# Side chains at the interface of a DABB1 minibinder

The starting design is a 92-residue minibinder that lays two helices across the β-sheet of its target, the stress-response A/B barrel domain of Arabidopsis thaliana DABB1.

Target sequence: IGKITLLKLKENVMEEAKLEIMEVMKEKFEGIDQITVGENFSPGRSKDFSIGSISYFRDLGEIEAVDDQMKLQNDKIRDYVDDTIVVEF

Starting design: HNFSRRTRRKLRIMRRRIRRAVRALVRGVVRRIGRTRAEVRQHAIEIMEFIIQLIILAYSEDGDRANIAREMRPVVREAVEAELDEVEAEAE

This is the structural model for those sequences.
Amino acid sequence: IGKITLLKLKENVMEEAKLEIMEVMKEKFEGIDQITVGENFSPGRSKDFSIGSISYFRDLGEIEAVDDQMKLQNDKIRDYVDDTIVVEF
Amino acid sequence: HNFSRRTRRKLRIMRRRIRRAVRALVRGVVRRIGRTRAEVRQHAIEIMEFIIQLIILAYSEDGDRANIAREMRPVVREAVEAELDEVEAEAE
């Protein structure tokens, strides 16, 4: 199962915080086969989505453990995030 | 360019499935904006370009960025335009 996540950060998030957020998103944990995190460098509106990820999960049986780790990850970054779009493929 | 066997399989799966994912993303953007068609279209284009950047980043370790973009951009663009057409038809 694949997942694409896009994050819209709050306006006053500094570059150091953005980099920290991306490192948190790159953390591997059980059930994730591959994860890629990237920054949107294209010029756009200041409120556009600026961080995105593509991830793959190895096994449906590991989804519960992945969900717990994803909640912890989300808690770490929630204060910097204005909006999130998540789709599965 | 030579992609690893694993990377080629993942890219092929992505090509098959990305249309649905992109259409869901475009629909999410449309719901959030609620503005003129031109503004919605511009946001969808920006999201499209970002998705292409992410795909290139995910597979660039094994291949040429230009080749990945050439393969994937038409698929992503078609999905964006199809969803925008559906949104317009629903508004009428």
């Amino acid at each position: 199962i694949g997942k694409i996540t896009l994050l819209k950060l709050k306006e006053n998030v500094m570059e150091e915080a953005k980099l920290e957020i991306m490192e948190v998103m790159k953390e591997k944990f059980e059930g994730i086969d591959q994860i890629t995190v990237g920054e949107n460098f294209s010029p756009g509106r200041s409120k556009d989505f600026s961080i995105g990820s593509i991830s793959y999960f190895r096994d449906l049986g590991e989804i519960e453990a992945v969900d717990d780790q994803m909640k912890l990850q989300n808690d770490k970054i929630r204060d910097y995030v204005d909006d999130t779009i998540v789709v599965e493929f | 360019h030579n992609f690893s066997r694993r990377t080629r399989r993942k890219l092929r799966i992505m090509r098959r499935r990305i249309r649905r994912a992109v259409r869901a993303l475009v629909r999410g953007v449309v719901r959030r904006i609620g503005r003129t068609r031109a503004e919605v279209r511009q946001h969808a284009i920006e999201i499209m370009e970002f998705i292409i950047q992410l795909i290139i980043l995910a597979y660039s370790e094994d291949g040429d960025r230009a080749n990945i973009a050439r393969e994937m951009r038409p698929v992503v663009r078609e999905a964006v335009e199809a969803e925008l057409d559906e949104v317009e038809a629903e508004a009428e």

Binder helix 1 covers target Ile85, Val87 and Phe89, and its Arg32 forms a salt bridge with target Asp83. Helix 2 crosses the strands bearing target Leu6, Thr36 and Ile54 and reaches target Arg45. All structures and binding effects here are computed predictions, not experimental results. Each trial mutates the running best and is compared with it.

## Trial 1: L57E

What happens when binder Leu57, in helix 2, becomes glutamate?

The modelled interface improves, making this the running best. Leu57 rests on target Thr36, whereas Glu57 only grazes that strand, so local contacts do not explain the gain. It may come from farther away, where binder Ile33, Glu46 and Ile47 now meet target Arg45, Ser42 and Ser46, respectively.

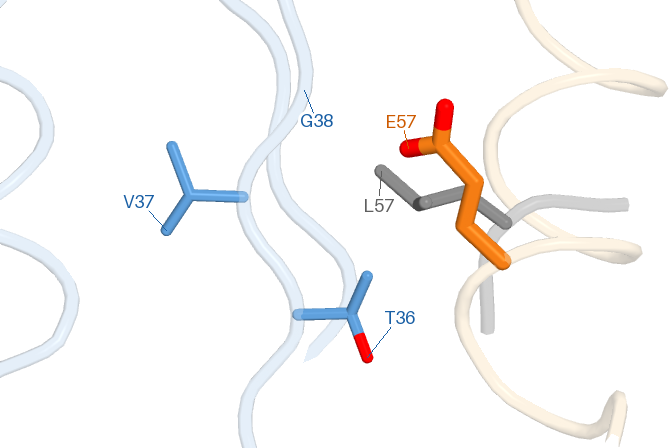
L57E beside target Thr36, Val37 and Gly38, with the old side chain gray, the new one orange and target residues blue. Dashes in these pictures mark polar contacts in a single prediction; some don't hold up in repeat predictions, and the text doesn't count them.

## Trial 2: I33N, E46D, E57L

How do a polar residue at 33, a shorter acid at 46 and a restored Leu57 fare together?

They are predicted to impair binding and are dropped. Binder Asn33 loses isoleucine's contacts with target Arg45 and Ser46. Binder Asp46 gives up hydrogen bonds to target Ser42, Gly44 and Ser46 and lies near the target's like-charged Asp48. Leu57 regains target Thr36 and the binder shifts. The losses probably matter, but no single mutation can be blamed.

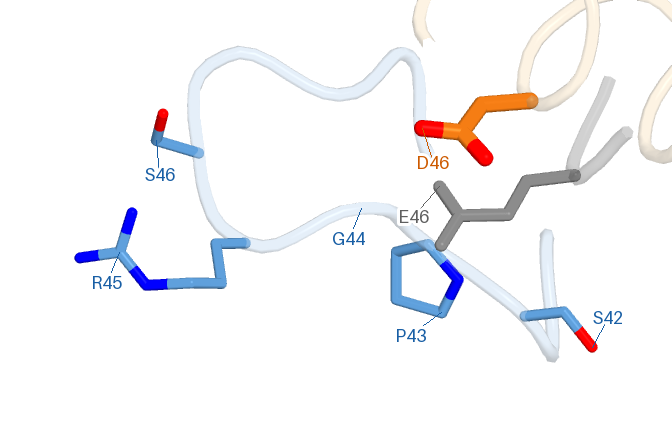
E46D beside the target stretch from Ser42 to Ser46.

## Trial 3: R32W, E46H, I47Q

What follows from replacing two charged binder residues and an isoleucine?

This is a far poorer predicted binder, and the running best stands. Beforehand, binder Arg32 pairs with target Asp83, while binder Glu46 and Ile47 engage target Ser46. The variant cannot be placed reliably on the target, so losing those interactions is only a plausible cause.

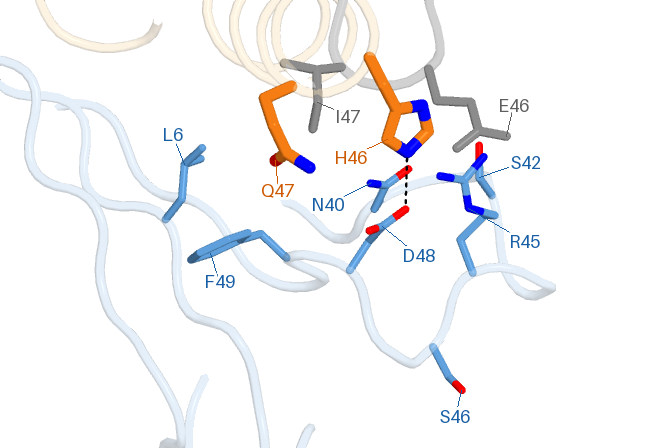
E46H and I47Q with nearby target residues, including Ser42, Ser46 and Phe49.

## Trial 4: I33D, H43V, I47Y

Does an acid in helix 1, with valine and tyrosine in helix 2, suit this surface?

The combination is expected to hurt and is set aside. Binder Tyr47 reaches target Leu6 and Phe49, where isoleucine touches Ser46. However, binder Asp33 and Val43 largely release target Arg45 and Ser46, and binder Glu46 loses its hydrogen bond to the latter. These losses may outweigh the ring's new packing.

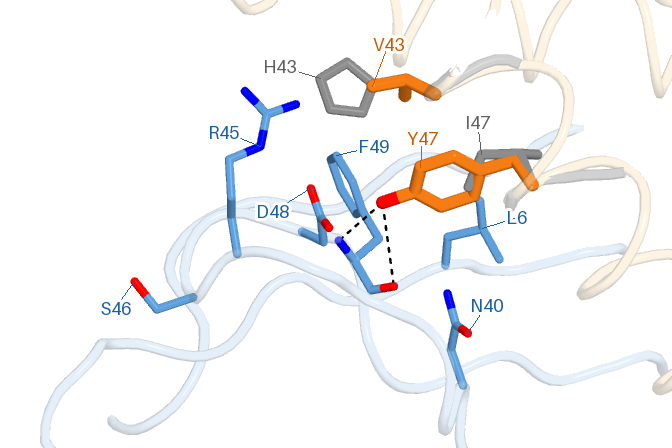
I47Y and H43V near target Leu6, Arg45, Ser46 and Phe49.

## Trial 5: H43D, E46D, E57L

What if helix 2 takes two aspartates along with Leu57?

Predicted binding is about the same, so nothing is kept. Binder Asp43 forms a salt bridge with target Arg45, which histidine leans against, and Leu57 again sits on target Thr36. The shorter acid at 46 loses its hydrogen bonds around target Ser46. Gains and losses may cancel.

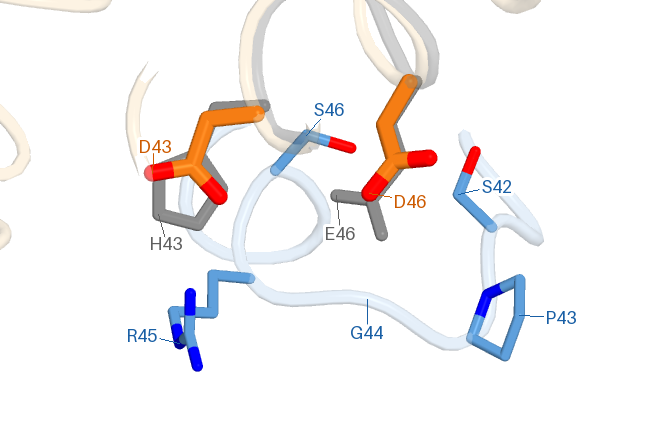
E46D and H43D alongside target Ser42 through Ser46.

## Trial 6: R17W, A21M, H43Y

Do bulkier side chains on both helices make a difference?

The modelled interface holds roughly level, and the running best stays. Binder Trp17 keeps arginine's contact with target Phe89, Met21 adds target Ile4, and Tyr43 exchanges target Arg45 for Lys47. As the binder moves, its Met14 and Ile18 leave target Phe89, so the bulk seems mainly to redistribute packing.

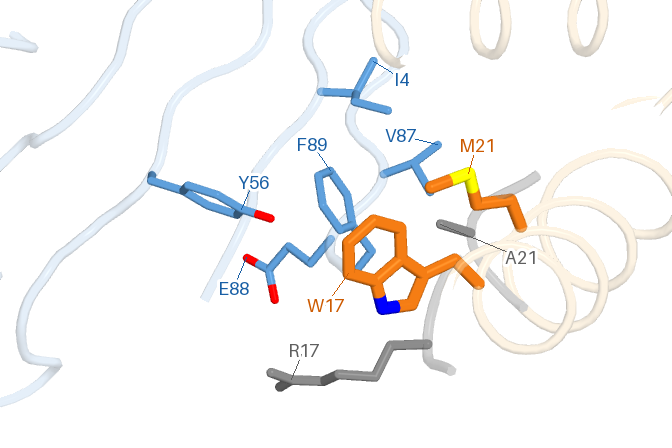
A21M and R17W near target Ile4, Val87 and Phe89.

## Trial 7: G28I, I47L, I55F

What comes of new hydrophobic side chains at 28 in helix 1 and at 47 and 55 in helix 2?

The result is a better predicted binder and the new running best. Binder Gly28 and Ile55 hardly reach the target, but Ile28 meets target Val87 and Phe55 covers target Ile4, Ile54 and Phe89. Position 47 trades target Ser46 for Phe49 and Ile85, and the binder resettles. Burying more nonpolar surface probably helps, though the credit cannot be divided.

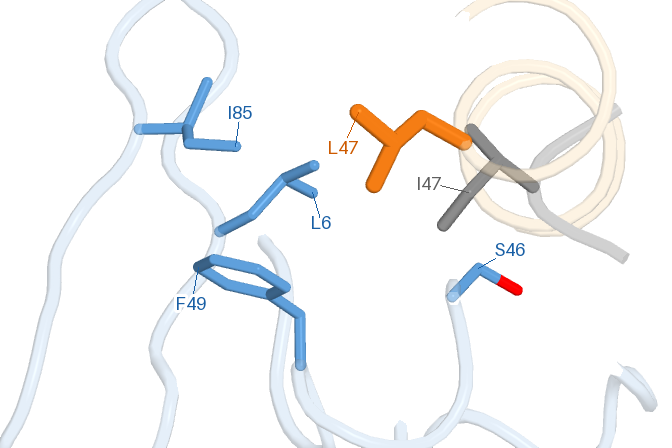
I47L among target Leu6, Ser46, Phe49 and Ile85.

## Trial 8: E46D, E57L, A58H

How do Asp46 and Leu57 behave alongside a histidine at binder position 58?

Together they are predicted to improve binding, and all three carry forward. Where Ala58 touches only target Thr36, His58 hydrogen-bonds to target Gln34 and Thr36 and lies against Tyr56. Position 46 swaps packing against target Arg45 for a salt bridge with Lys47, while 57 stays on target Thr36. The new polar pairings are a likely explanation.

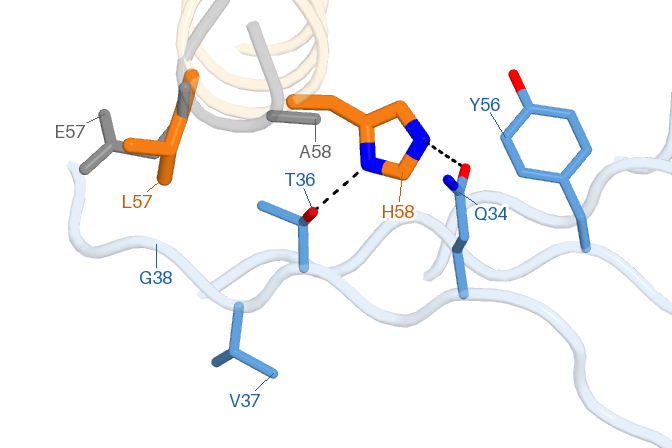
A58H and E57L facing target Gln34, Thr36 and Tyr56.

## Trial 9: R17E, R35G, S60G

What is the effect of a charge reversal in helix 1 plus two loop glycines?

The modelled interface improves slightly, and the running best takes all three. Binder Glu17, like arginine, hydrogen-bonds to target Tyr56 and touches Phe89. Neither loop position has a lasting target contact before or after, so the contacts leave this small gain unexplained.

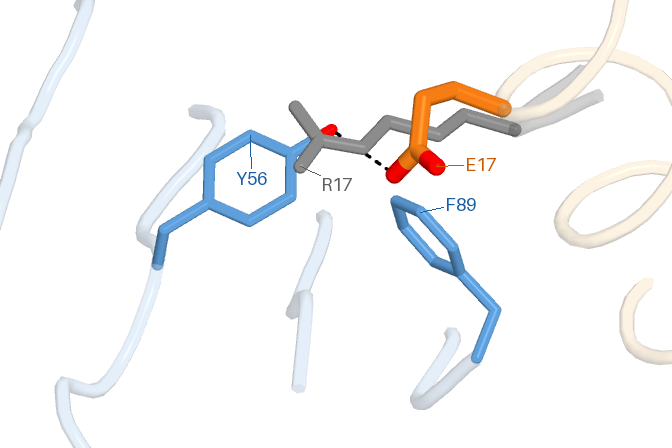
R17E next to target Tyr56 and Phe89.

## Trial 10: M48F

Does an aromatic ring at binder position 48, in helix 2, matter?

Predicted binding barely changes, and Met48 stays. Neither side chain steadily engages the target, which may be why. Binder Arg20 and Phe55 each lose an interaction with target Phe89, at no clear cost.

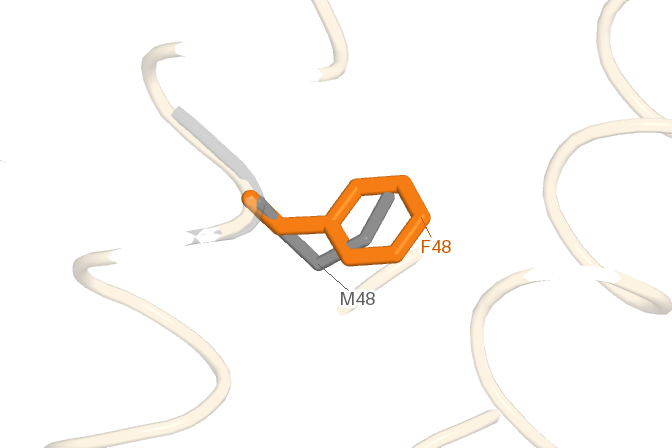
M48F, with no target residue close enough to be drawn.

## Trial 11: R20H

What happens when histidine replaces binder Arg20 in helix 1?

The mutation is expected neither to help nor to hurt, and is not adopted. His20 still lies against target Phe89 but lacks arginine's hydrogen bond to its backbone, suggesting that this bond contributes little.

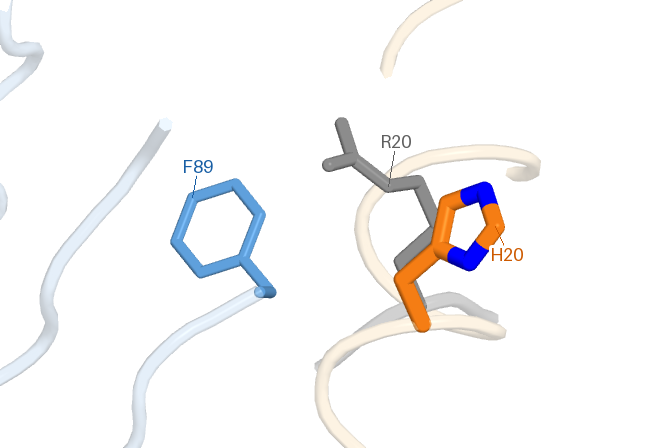
R20H beside target Phe89.

## Trial 12: A21F, I51V, H58N

How does enlarging binder position 21 while shrinking 51 and 58 turn out?

The variant is a comparable predicted binder, leaving the running best in place. Phe21 adds target Ile4 and Val87, while Val51 loses target Ile4 and keeps Leu6, possibly an even trade. Asn58 preserves the hydrogen bonds to target Gln34 and Thr36, consistent with an amide standing in for histidine.

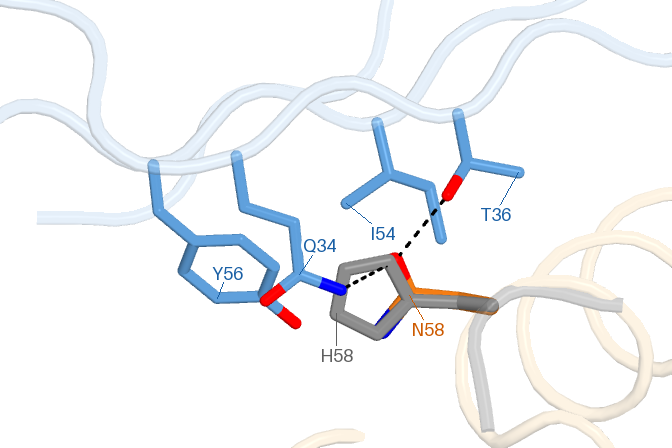
H58N with target Gln34, Thr36, Ile54 and Tyr56.

## Trial 13: F50T, L57T, H58I

What do three β-branched residues do in binder helix 2?

The modelled interface deteriorates, and the mutations are discarded. Phe50 spans target Leu6, Glu39, Asn40 and Phe49 through Gly52, whereas Thr50 reaches only target Leu6, Asn40 and the Phe49 backbone. Ile58 forfeits the hydrogen bonds to target Gln34 and Thr36, while Thr57 stays on target Thr36. Lost ring packing, lost hydrogen bonds and lower helix propensity could all contribute.

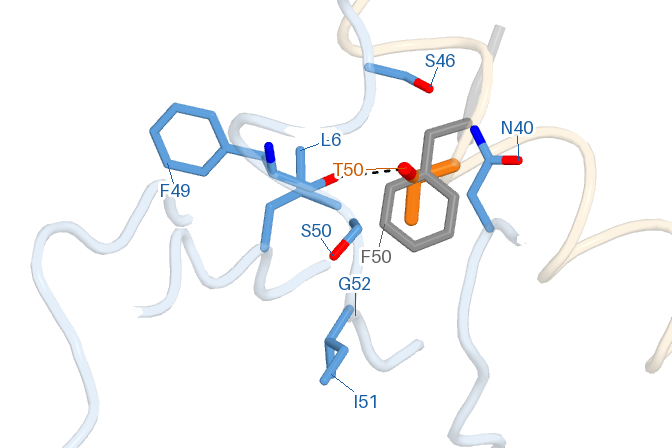
F50T amid target Leu6, Asn40 and Phe49 through Gly52.

## Trial 14: Q53N, L57E, H58A

What if helix 2 takes a shorter amide at 53, with glutamate back at 57 and alanine at 58?

Predicted binding is essentially unchanged, as is the running best. Binder position 53 makes no stable contact either way, and 57 remains on target Thr36. Ala58 loses histidine's side-chain hydrogen bonds, but its backbone bonds to target Gln34. This cautions against crediting His58 alone for trial 8.

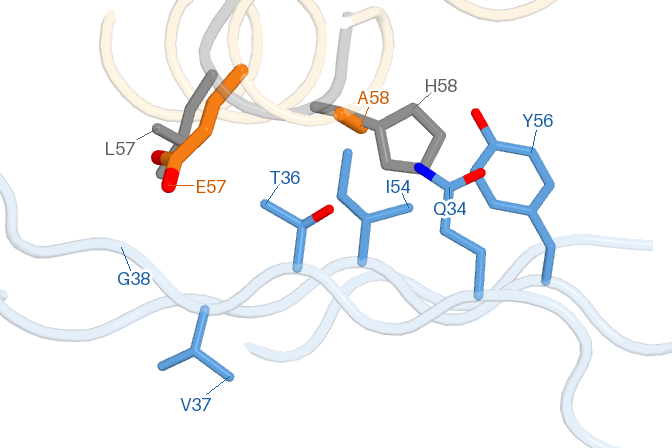
H58A and L57E near target Gln34, Thr36 and Tyr56.

## The overall best design

The design from trial 9 ranks highest and is a far better predicted binder than the start. It carries R17E, G28I, R35G, E46D, I47L, I55F, A58H and S60G, with position 57 back at leucine.

Final design: HNFSRRTRRKLRIMRREIRRAVRALVRIVVRRIGGTRAEVRQHAIDLMEFIIQLFILHYGEDGDRANIAREMRPVVREAVEAELDEVEAEAE

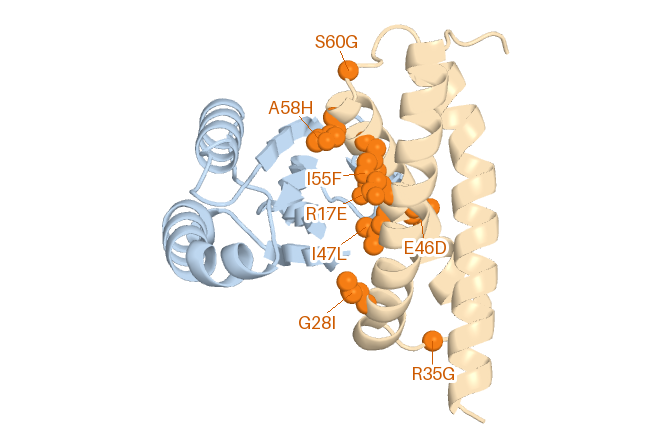
The final complex, with the target pale blue, the binder pale orange and side chains that differ from the start as orange spheres.

## What this target wants from a binder

The predictions favor a hydrophobic face against the sheet. Binder Phe50 and Leu54 sit over target Gly52, Phe55 covers target Ile4, Ile54 and Phe89, Leu47 meets target Phe49 and Ile85, and Leu25 and Ile28 rest on target Val87.

At the rim they favor complementary polar groups: binder Arg32 with target Asp83, and an acid at 46 that engages the target's Ser46–Lys47 loop. Histidine or asparagine at 58 suits target Gln34 and Thr36, though alanine can be tolerated. Position 57 accepts leucine or glutamate, depending on context.

Extra bulk at 17, 21 or 48 brings no predicted benefit in these variants. The combinations to avoid include those that shrink Phe50, replace Ile33 with a polar residue, or remove Arg32 together with the acid at 46. Each of these warnings rests on grouped mutations, so the individual effects remain uncertain.